The target was a protein-tyrosine-phosphatase from Fibrobacterota, possibly a single domain of it.

Target sequence: MKNILVICTGNICRSPTGEYLLKKELGPDFNVMSAGLGALVDHPAHETSQKIAMEHGVDMSAHRARQINLDILKWADLVLTMENGHKQELLAKYPFLEGKVFRYGDPQRVDVPDPYRRPESAFVLAWNFISKLTPYWVEKIKQSEQK

Starting minibinder sequence: YYEEEEEEAEASRSQRRQQLRAMIEALARAIMKRLKEIANRDDDEESDEIAEIFAEAIADAIEAAKEEDDEEDVADFVEFLAEVLRNIMDNLDQ

Predicted structure:
């Protein structure tokens, strides 16, 4: 399990955060990307998401939003969605993803809340949910490689 | 018997600020209670640790909301927390 794809709707607020946190913790032996179900294609990560990430030493300035497509979905060994609705939409359209799509918040059975058009405090909460869940996924991904 | 209009207005603004803070605290407690219920269903040590980490995450976001000067932004954060709680409650029924 080396190719990880993180998905939200717009690919500017939540899934870039998951991508960059996973990249940081997994290191160069793993390939991490993010995409959107309805992406703001070629937009950078949201400025508030970038501000909060930088306060934690994470530079997302290179991110450009991308739309999901069949090639990236086939490339992925693991797909992590921000919401249960994202997971269900993917599985309905791409049944071959069965068994490799999980919600980022599944350890706690929660969606990662969408901070778009909300105050900075909402972005802090979304950041905290993603960052606190990331160690769980890092462990799961690394365990799959040791087998 | 009539009170000064200025004192009543000031008391109303103070009461509004207190109401918003109370709503944040009540929502935070409800969210943390539901996360603890999820952790208890799994009955393992890892789930308890994740629930405590999420409680810290919510507390940090509340501190960020306290630094927001705009009352409308604080009220918006209250609505955001209510949405988070509703999502958690909906998923517990799954």
């Amino acid at each position: 399990m080396k190719n990880i794809l993180v998905i939200c709707t717009g690919n500017i607020c939540r899934s870039p955060t998951g991508e960059y946190l996973l990249k940081k913790e997994l290191g160069p032996d793993f390939n991490v990307m993010s995409a959107g179900l309805g992406a703001l294609v070629d937009h950078p990560a949201h400025e508030t998401s970038q501000k909060i990430a930088m306060e934690h030493g994470v530079d997302m300035s290179a991110h450009r939003a991308r739309q999901i497509n069949l090639d990236i979905l086939k490339w992925a060994d693991l797909v992590l969605t921000m919401e249960n609705g994202h997971k269900q939409e993917l599985l309905a359209k791409y049944p071959f993803l069965e068994g490799k799509v999980f919600r980022y918040g599944d350890p706690q059975r929660v969606d990662v809340p969408d901070p778009y058009r909300r105050p900075e405090s909402a972005f802090v909460l979304a950041w905290n949910f993603i960052s606190k869940l990331t160690p769980y996924w890092v462990e799961k991904i690394k365990q799959s490689e040791q087998k | 018997y009539y009170e000064e209009e200025e004192e009543e207005a000031e008391a109303s603004r103070s009461q509004r600020r207190q109401q918003l803070r109370a709503m944040i605290e009540a929502l935070a407690r409800a969210i943390m209670k539901r996360l603890k219920e999820i952790a208890n269903r799994d009955d393992d040590e890892e789930s308890d640790e994740i629930a405590e980490i999420f409680a810290e995450a919510i507390a940090d976001a509340i501190e960020a909301a306290k630094e927001e000067d705009d009352e409308e932004d604080v009220a918006d954060f209250v609505e955001f927390l209510a949405e988070v709680l509703r999502n958690i409650m909906d998923n517990l029924d799954q």

All structures and binding effects were computed rather than measured, and may be mistaken.

With Glu68→Val/Asp76→Val, the binder was predicted to rank below the incumbent, at this point the starting design. Binder loop residue Glu68 had hydrogen-bonded to target Ser121, and Asp76 in helix 3 had formed a salt bridge with target Arg118. Valine could make neither bond, which probably explained the decline, although Val76 still rested against target Pro119.

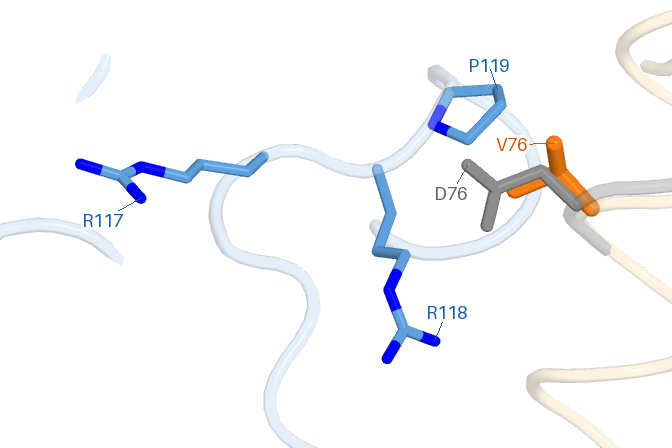
Asp76→Val beside target Arg117, Arg118 and Pro119, with the old side chain gray, the new one orange and target residues blue. These views use one predicted model apiece and draw its polar contacts as dashes; the text goes by what most predictions agree on, which may be fewer bonds.

On introducing Ile50→Met/Ala64→His, predicted affinity increased. In binder helix 2, the longer Met50 kept the contact with target Gln108 and also reached Pro107. His64 stayed against target Val124 and traded packing on Ser121 for a hydrogen bond to Glu120. Either residue might have helped by extending the interface, and both entered the incumbent.

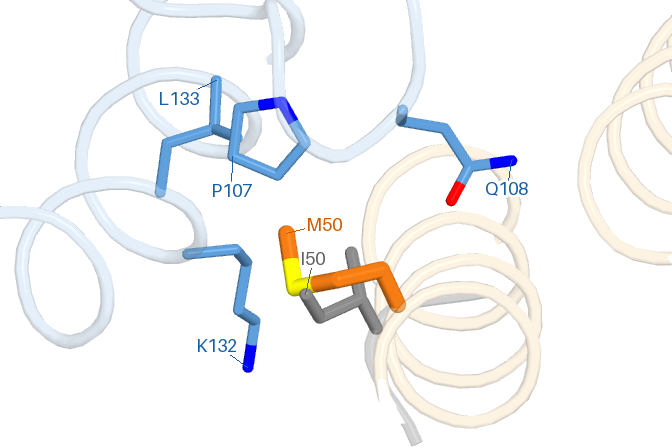
Ile50→Met with target Pro107, Gln108, Lys132 and Leu133.

The Glu46→Asp/Phe77→His variant was compared with the incumbent, and its modelled binding was judged far worse. No reliable complex emerged. Glu46 in binder helix 2 had lain against target Tyr136, and Phe77 in helix 3 against target Ser121 and Ala122. A shorter acid or a more polar ring may have weakened this packing.

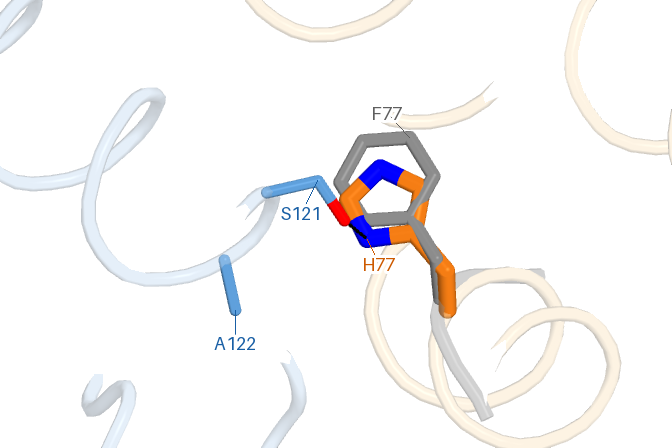
Phe77→His with target Ser121 and Ala122.

The set Asp42→Glu/Leu81→Met roughly matched the incumbent in predicted binding and was not retained. Position 42 in binder helix 1 kept its salt bridge to target Arg109. Leu81 in helix 3 had only grazed target Leu125, and methionine made no persistent contact. Preserving charge at one site and hydrophobicity at the other apparently changed little.

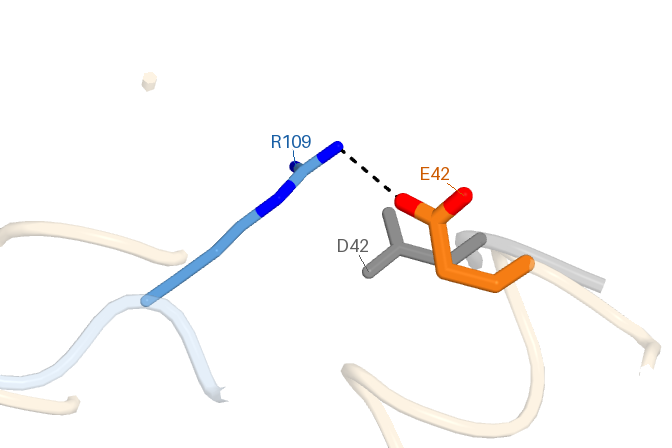
Asp42→Glu with target Arg109.

Leu35→Asp/Phe80→Met yielded a far looser binder in the model. Leu35 in binder helix 1 had held target Gln108 through packing and a backbone hydrogen bond, whereas aspartate scarcely reached it. In helix 3, Phe80 had spanned target Pro113, Asp114, Pro115, Arg118, Ala122 and Leu125, and methionine kept all but Asp114. Loosening around Gln108 and loss of the flat ring were both plausible causes.

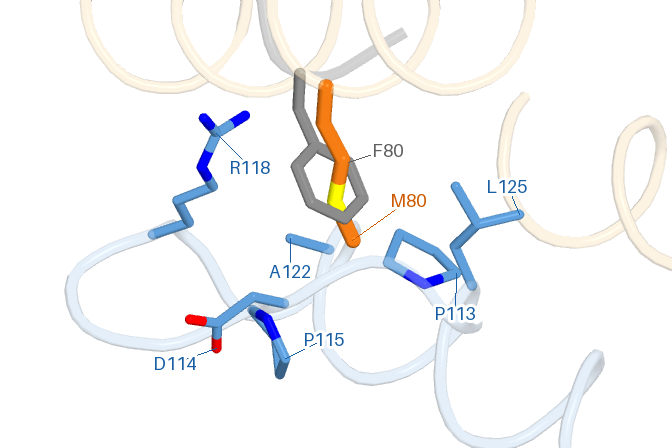
Phe80→Met with target Pro113, Asp114, Pro115, Arg118, Ala122 and Leu125.

With Ala51→Val/Phe77→Tyr/Leu81→Phe/Asn91→His, the binder was expected to rank far below the incumbent. Its placement became uncertain. Ala51 in binder helix 2 had made a backbone hydrogen bond to target Gln108, and Asn91 in helix 3 had bonded to the backbone of target Arg109. All four replacements were bulkier, so crowding at the interface or between the binder's helices was possible.

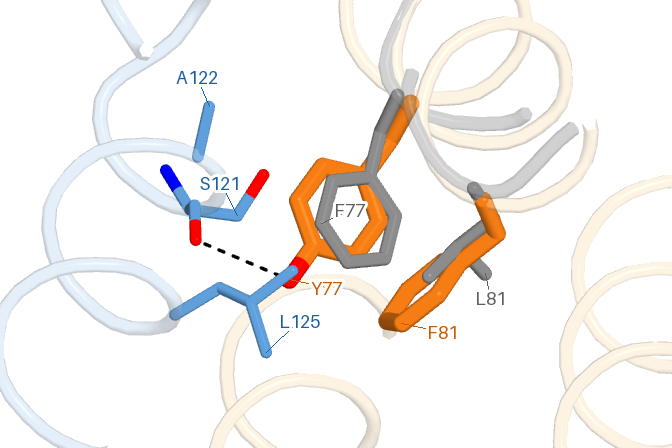
Phe77→Tyr/Leu81→Phe with target Ser121, Ala122 and Leu125.

For Leu35→His/Phe77→Tyr, computed affinity fell sharply. Again no dependable binding mode was found. Both substitutions added polarity to hydrophobic binder side chains, one facing target Gln108 and the other target Ser121 and Ala122. Burying unpaired polar groups could have been costly, but neither change was tested alone.

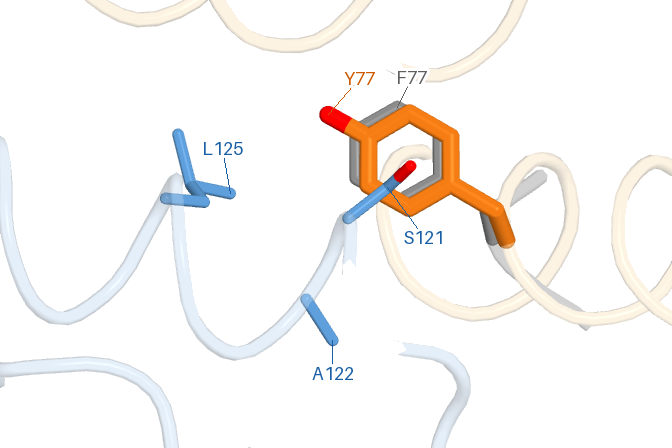
Phe77→Tyr with target Ser121, Ala122 and Leu125.

The Ala57→Ser/Phe80→Leu variant was judged worse than the incumbent in predicted binding. Ser57 in binder helix 2 preserved the backbone hydrogen bond to target Asn128 and added contact with Phe129. Leu80 no longer reached target Asp114 or Pro115, suggesting that it covered this proline-rich loop less well than an aromatic ring.

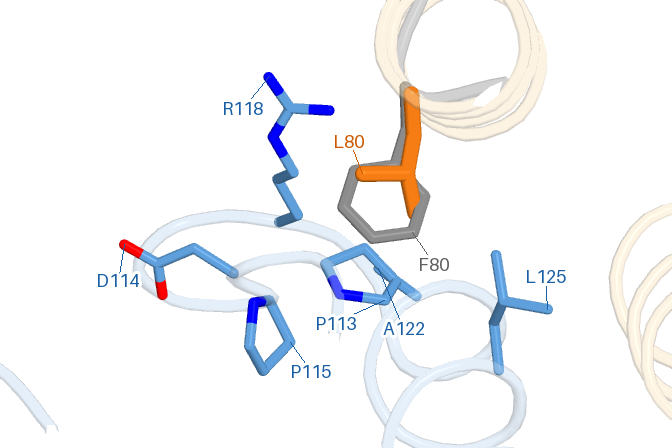
Phe80→Leu with target Pro113, Asp114, Pro115, Arg118, Ala122 and Leu125.

The set Leu35→Asp/Phe54→Tyr/Phe77→Val/Glu79→His greatly underperformed the incumbent in the prediction. The complex could not be modelled with confidence. Phe54 in binder helix 2 had occupied a largely hydrophobic patch of target Gln108, Val110, Phe129 and Leu133, where a hydroxyl might fit poorly. Glu79 in helix 3 had paired with target Arg118. With binder Leu35 and Phe77 also replaced, no single cause could be assigned.

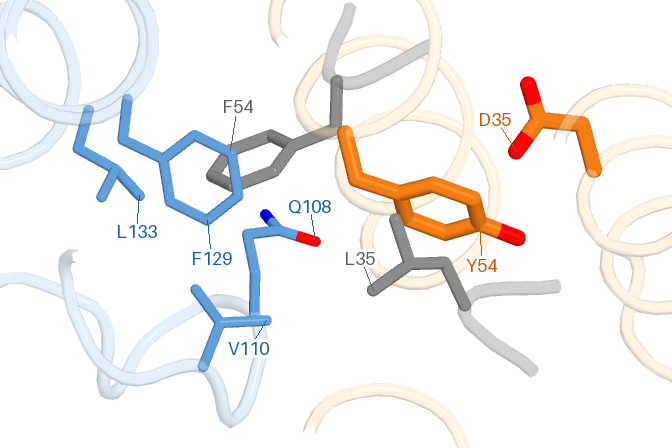
Phe54→Tyr/Leu35→Asp with target Gln108, Val110, Phe129 and Leu133.

Ala61→Gln/Asp76→Glu gave a binder predicted to be much looser. Gln61 in binder helix 2 still packed against target Val124 and Leu125 and gained a hydrogen bond to the Ser121 backbone, while Glu76 kept the bridge to target Arg118. These contacts did not explain the decline. The longer side chains may have shifted the binder, since its distant Leu35 lost hold of target Gln108.

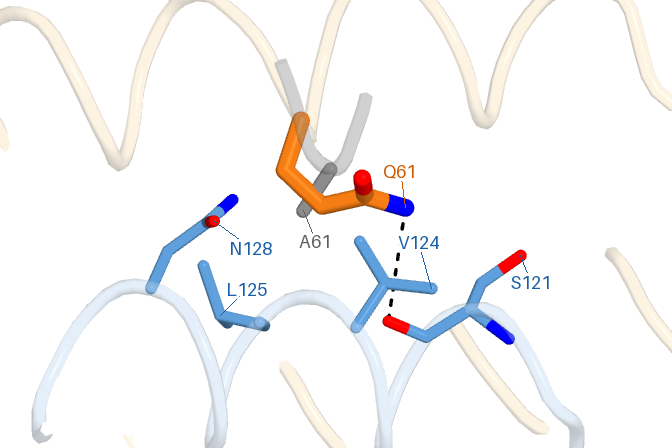
Ala61→Gln with target Ser121, Val124, Leu125 and Asn128.

With Ile53→Ser/Asn87→Lys, the binder was predicted to rank above the incumbent. Ser53 in binder helix 2 maintained contact with target Lys132. In helix 3, position 87 exchanged its hydrogen bonds to target Asp111 for a salt bridge with target Glu83. A positive charge plausibly suited this acidic neighbourhood, although the serine may also have contributed. Both were carried forward.

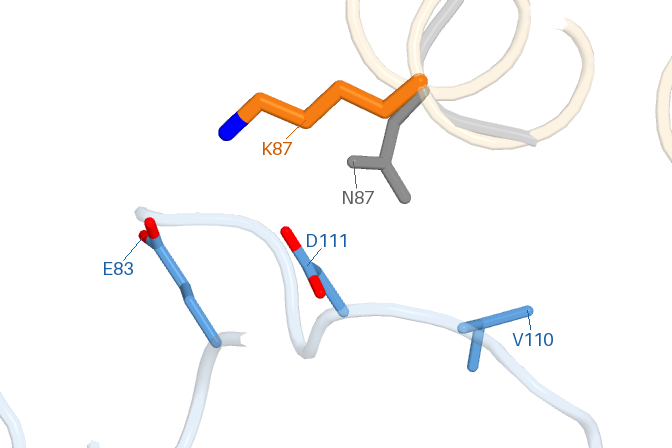
Asn87→Lys with target Glu83, Val110 and Asp111.

On introducing Ala39→Ser/Phe80→Asn, expected affinity decreased. Position 39 in binder helix 1 only brushed target Gln108, before and after. Asn80 retained just Arg118 among the target residues that phenylalanine had covered, making lost hydrophobic packing the likelier cause.

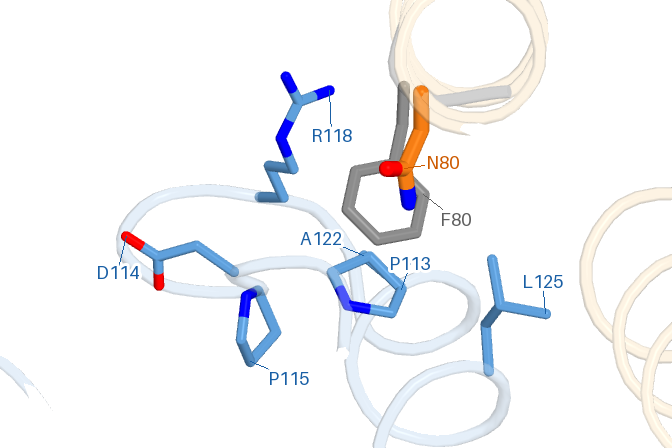
Phe80→Asn with target Pro113, Asp114, Pro115, Arg118, Ala122 and Leu125.

The Arg41→Asn/Leu81→Asp variant was judged far worse than the incumbent in modelled binding. It had no credible docked position, despite removing a possible repulsion between Arg41 in binder helix 1 and target Arg109. Because binder Leu81 had hardly met the target, it may have served the binder's own core, where methionine could fit but a charge would be disruptive.

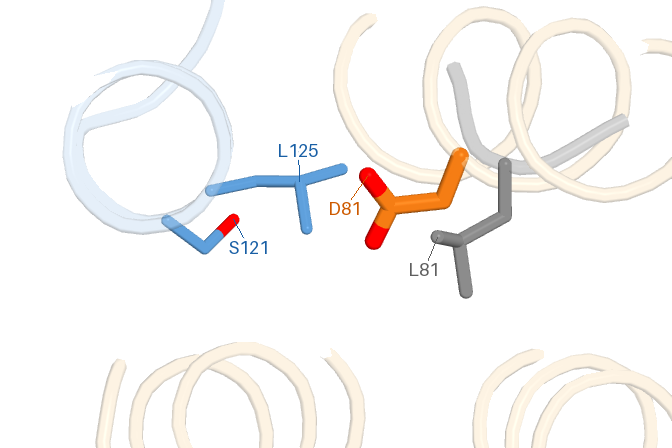
Leu81→Asp with target Ser121 and Leu125.

The set Arg41→Ser/Ala57→Met/Asp73→Ser/Lys87→Glu fell far short of the incumbent in predicted binding. Binder Glu87 gave up the salt bridge to target Glu83 and placed a like charge near target Asp111, a probable penalty. Binder Met57 lost contact with target Phe129, Ser41 barely reached target Arg109, and Ser73 in helix 3 stayed against target Pro119.

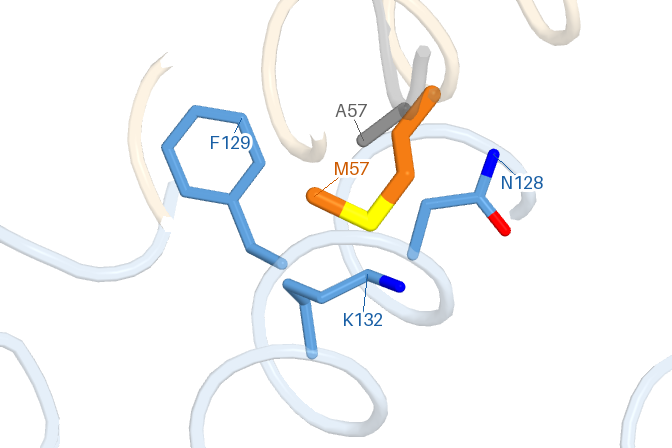
Ala57→Met with target Asn128, Phe129 and Lys132.

Met50→Gln/Phe54→His/Asp60→Thr/Asp73→Gly yielded a much looser predicted binder. Binder Gln50 touched target Pro107 instead of Gln108, His54 lost target Val110 and Lys132, and Gly73 largely left target Pro119. Thr60 in helix 2 preserved a hydrogen bond to target Asn128. Making positions 50 and 54 polar probably suited their hydrophobic surroundings poorly, though the effects were not separated.

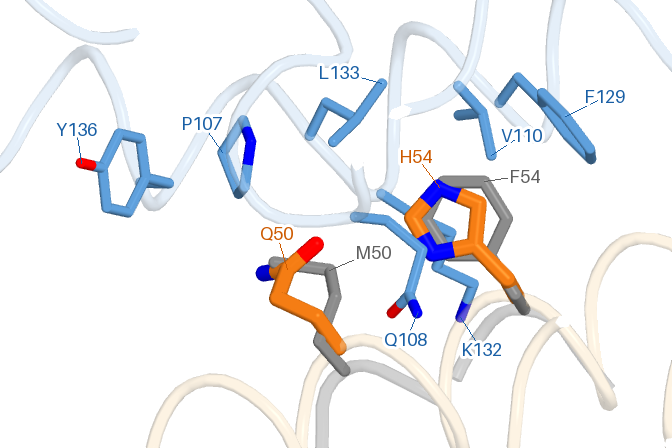
Phe54→His/Met50→Gln with target Pro107, Gln108, Val110, Phe129, Lys132, Leu133 and Tyr136.

With Ala57→Gly/Glu79→Met, the binder was expected to rank about level with the incumbent, which was kept. Binder Gly57 made only marginal contact with target Asn128 and Lys132, and Met79 gave up the salt bridge to target Arg118. Both losses seemed tolerable, the latter perhaps because other binder acids also paired with that arginine.

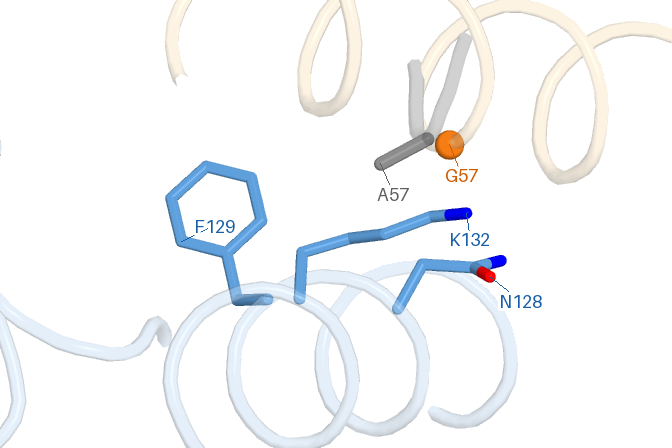
Ala57→Gly with target Asn128, Phe129 and Lys132.

For Gln15→Glu/Asp42→Gln/Phe54→Leu/Ala65→Gly, predicted affinity increased. Binder Gln42 replaced the bridge to target Arg109 with a hydrogen bond to the target Pro107 backbone. Leu54 kept only target Gln108 and Phe129, but binder Met50 now reached target Lys132, suggesting repacking around the smaller hydrophobe. Position 15 in helix 1 remained without stable contact, and position 65 in helix 2 still only skimmed target Ser121. No individual substitution could be credited, and all four were retained.

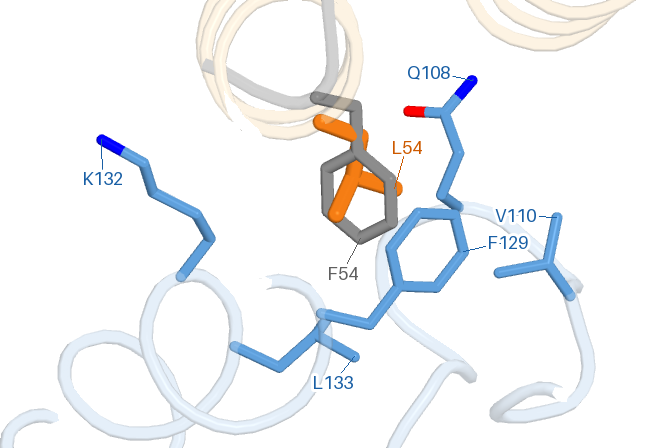
Phe54→Leu with target Gln108, Val110, Phe129, Lys132 and Leu133.

This candidate was the best overall and was predicted to bind far better than the starting design, with a confidently modelled interface. It carried Gln15→Glu/Asp42→Gln/Ile50→Met/Ile53→Ser/Phe54→Leu/Ala64→His/Ala65→Gly/Asn87→Lys.

Final sequence: YYEEEEEEAEASRSERRQQLRAMIEALARAIMKRLKEIANRQDDEESDEMAESLAEAIADAIEHGKEEDDEEDVADFVEFLAEVLRKIMDNLDQ

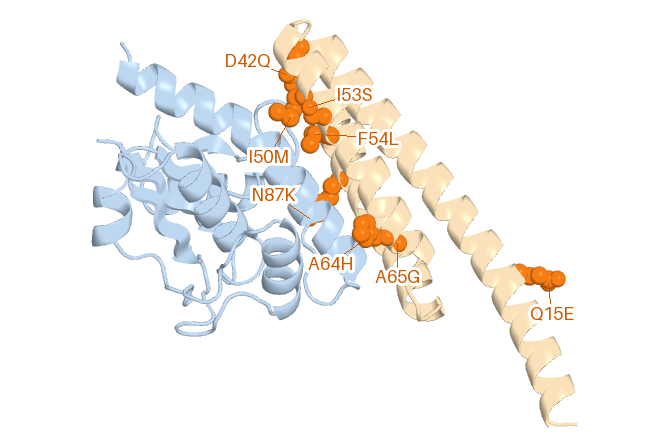
The final complex, with the target pale blue, the binder pale orange and side chains differing from the start as orange spheres.

The predictions favored hydrophobic packing along the target's Pro107–Pro119 loop and the following helix. On the binder, this meant phenylalanine at 80 over target Pro113, Ala122 and Leu125, phenylalanine at 77 against target Ser121 and Ala122, leucine at 35 beside target Gln108, and nonpolar residues at 50 and 54 near target Pro107 and Phe129. Small residues at binder positions 57 and 61 appeared to suit the close approach to target Val124, Leu125 and Asn128.

Around this core, the models favored binder acids at 76 and 83 facing target Arg118, and hydrogen-bonding side chains at 42, 60, 68 and 91. Binder His64 and Lys87 arrived in improved candidates, although their bonds to target Glu120 and Glu83 were absent from the final model. The predictions argued against replacing binder Leu35, Phe77 or Phe80, placing polar rings at 54, enlarging 57 or 61, and putting acids at 81 or 87. Since every candidate combined substitutions, these preferences remained inferences.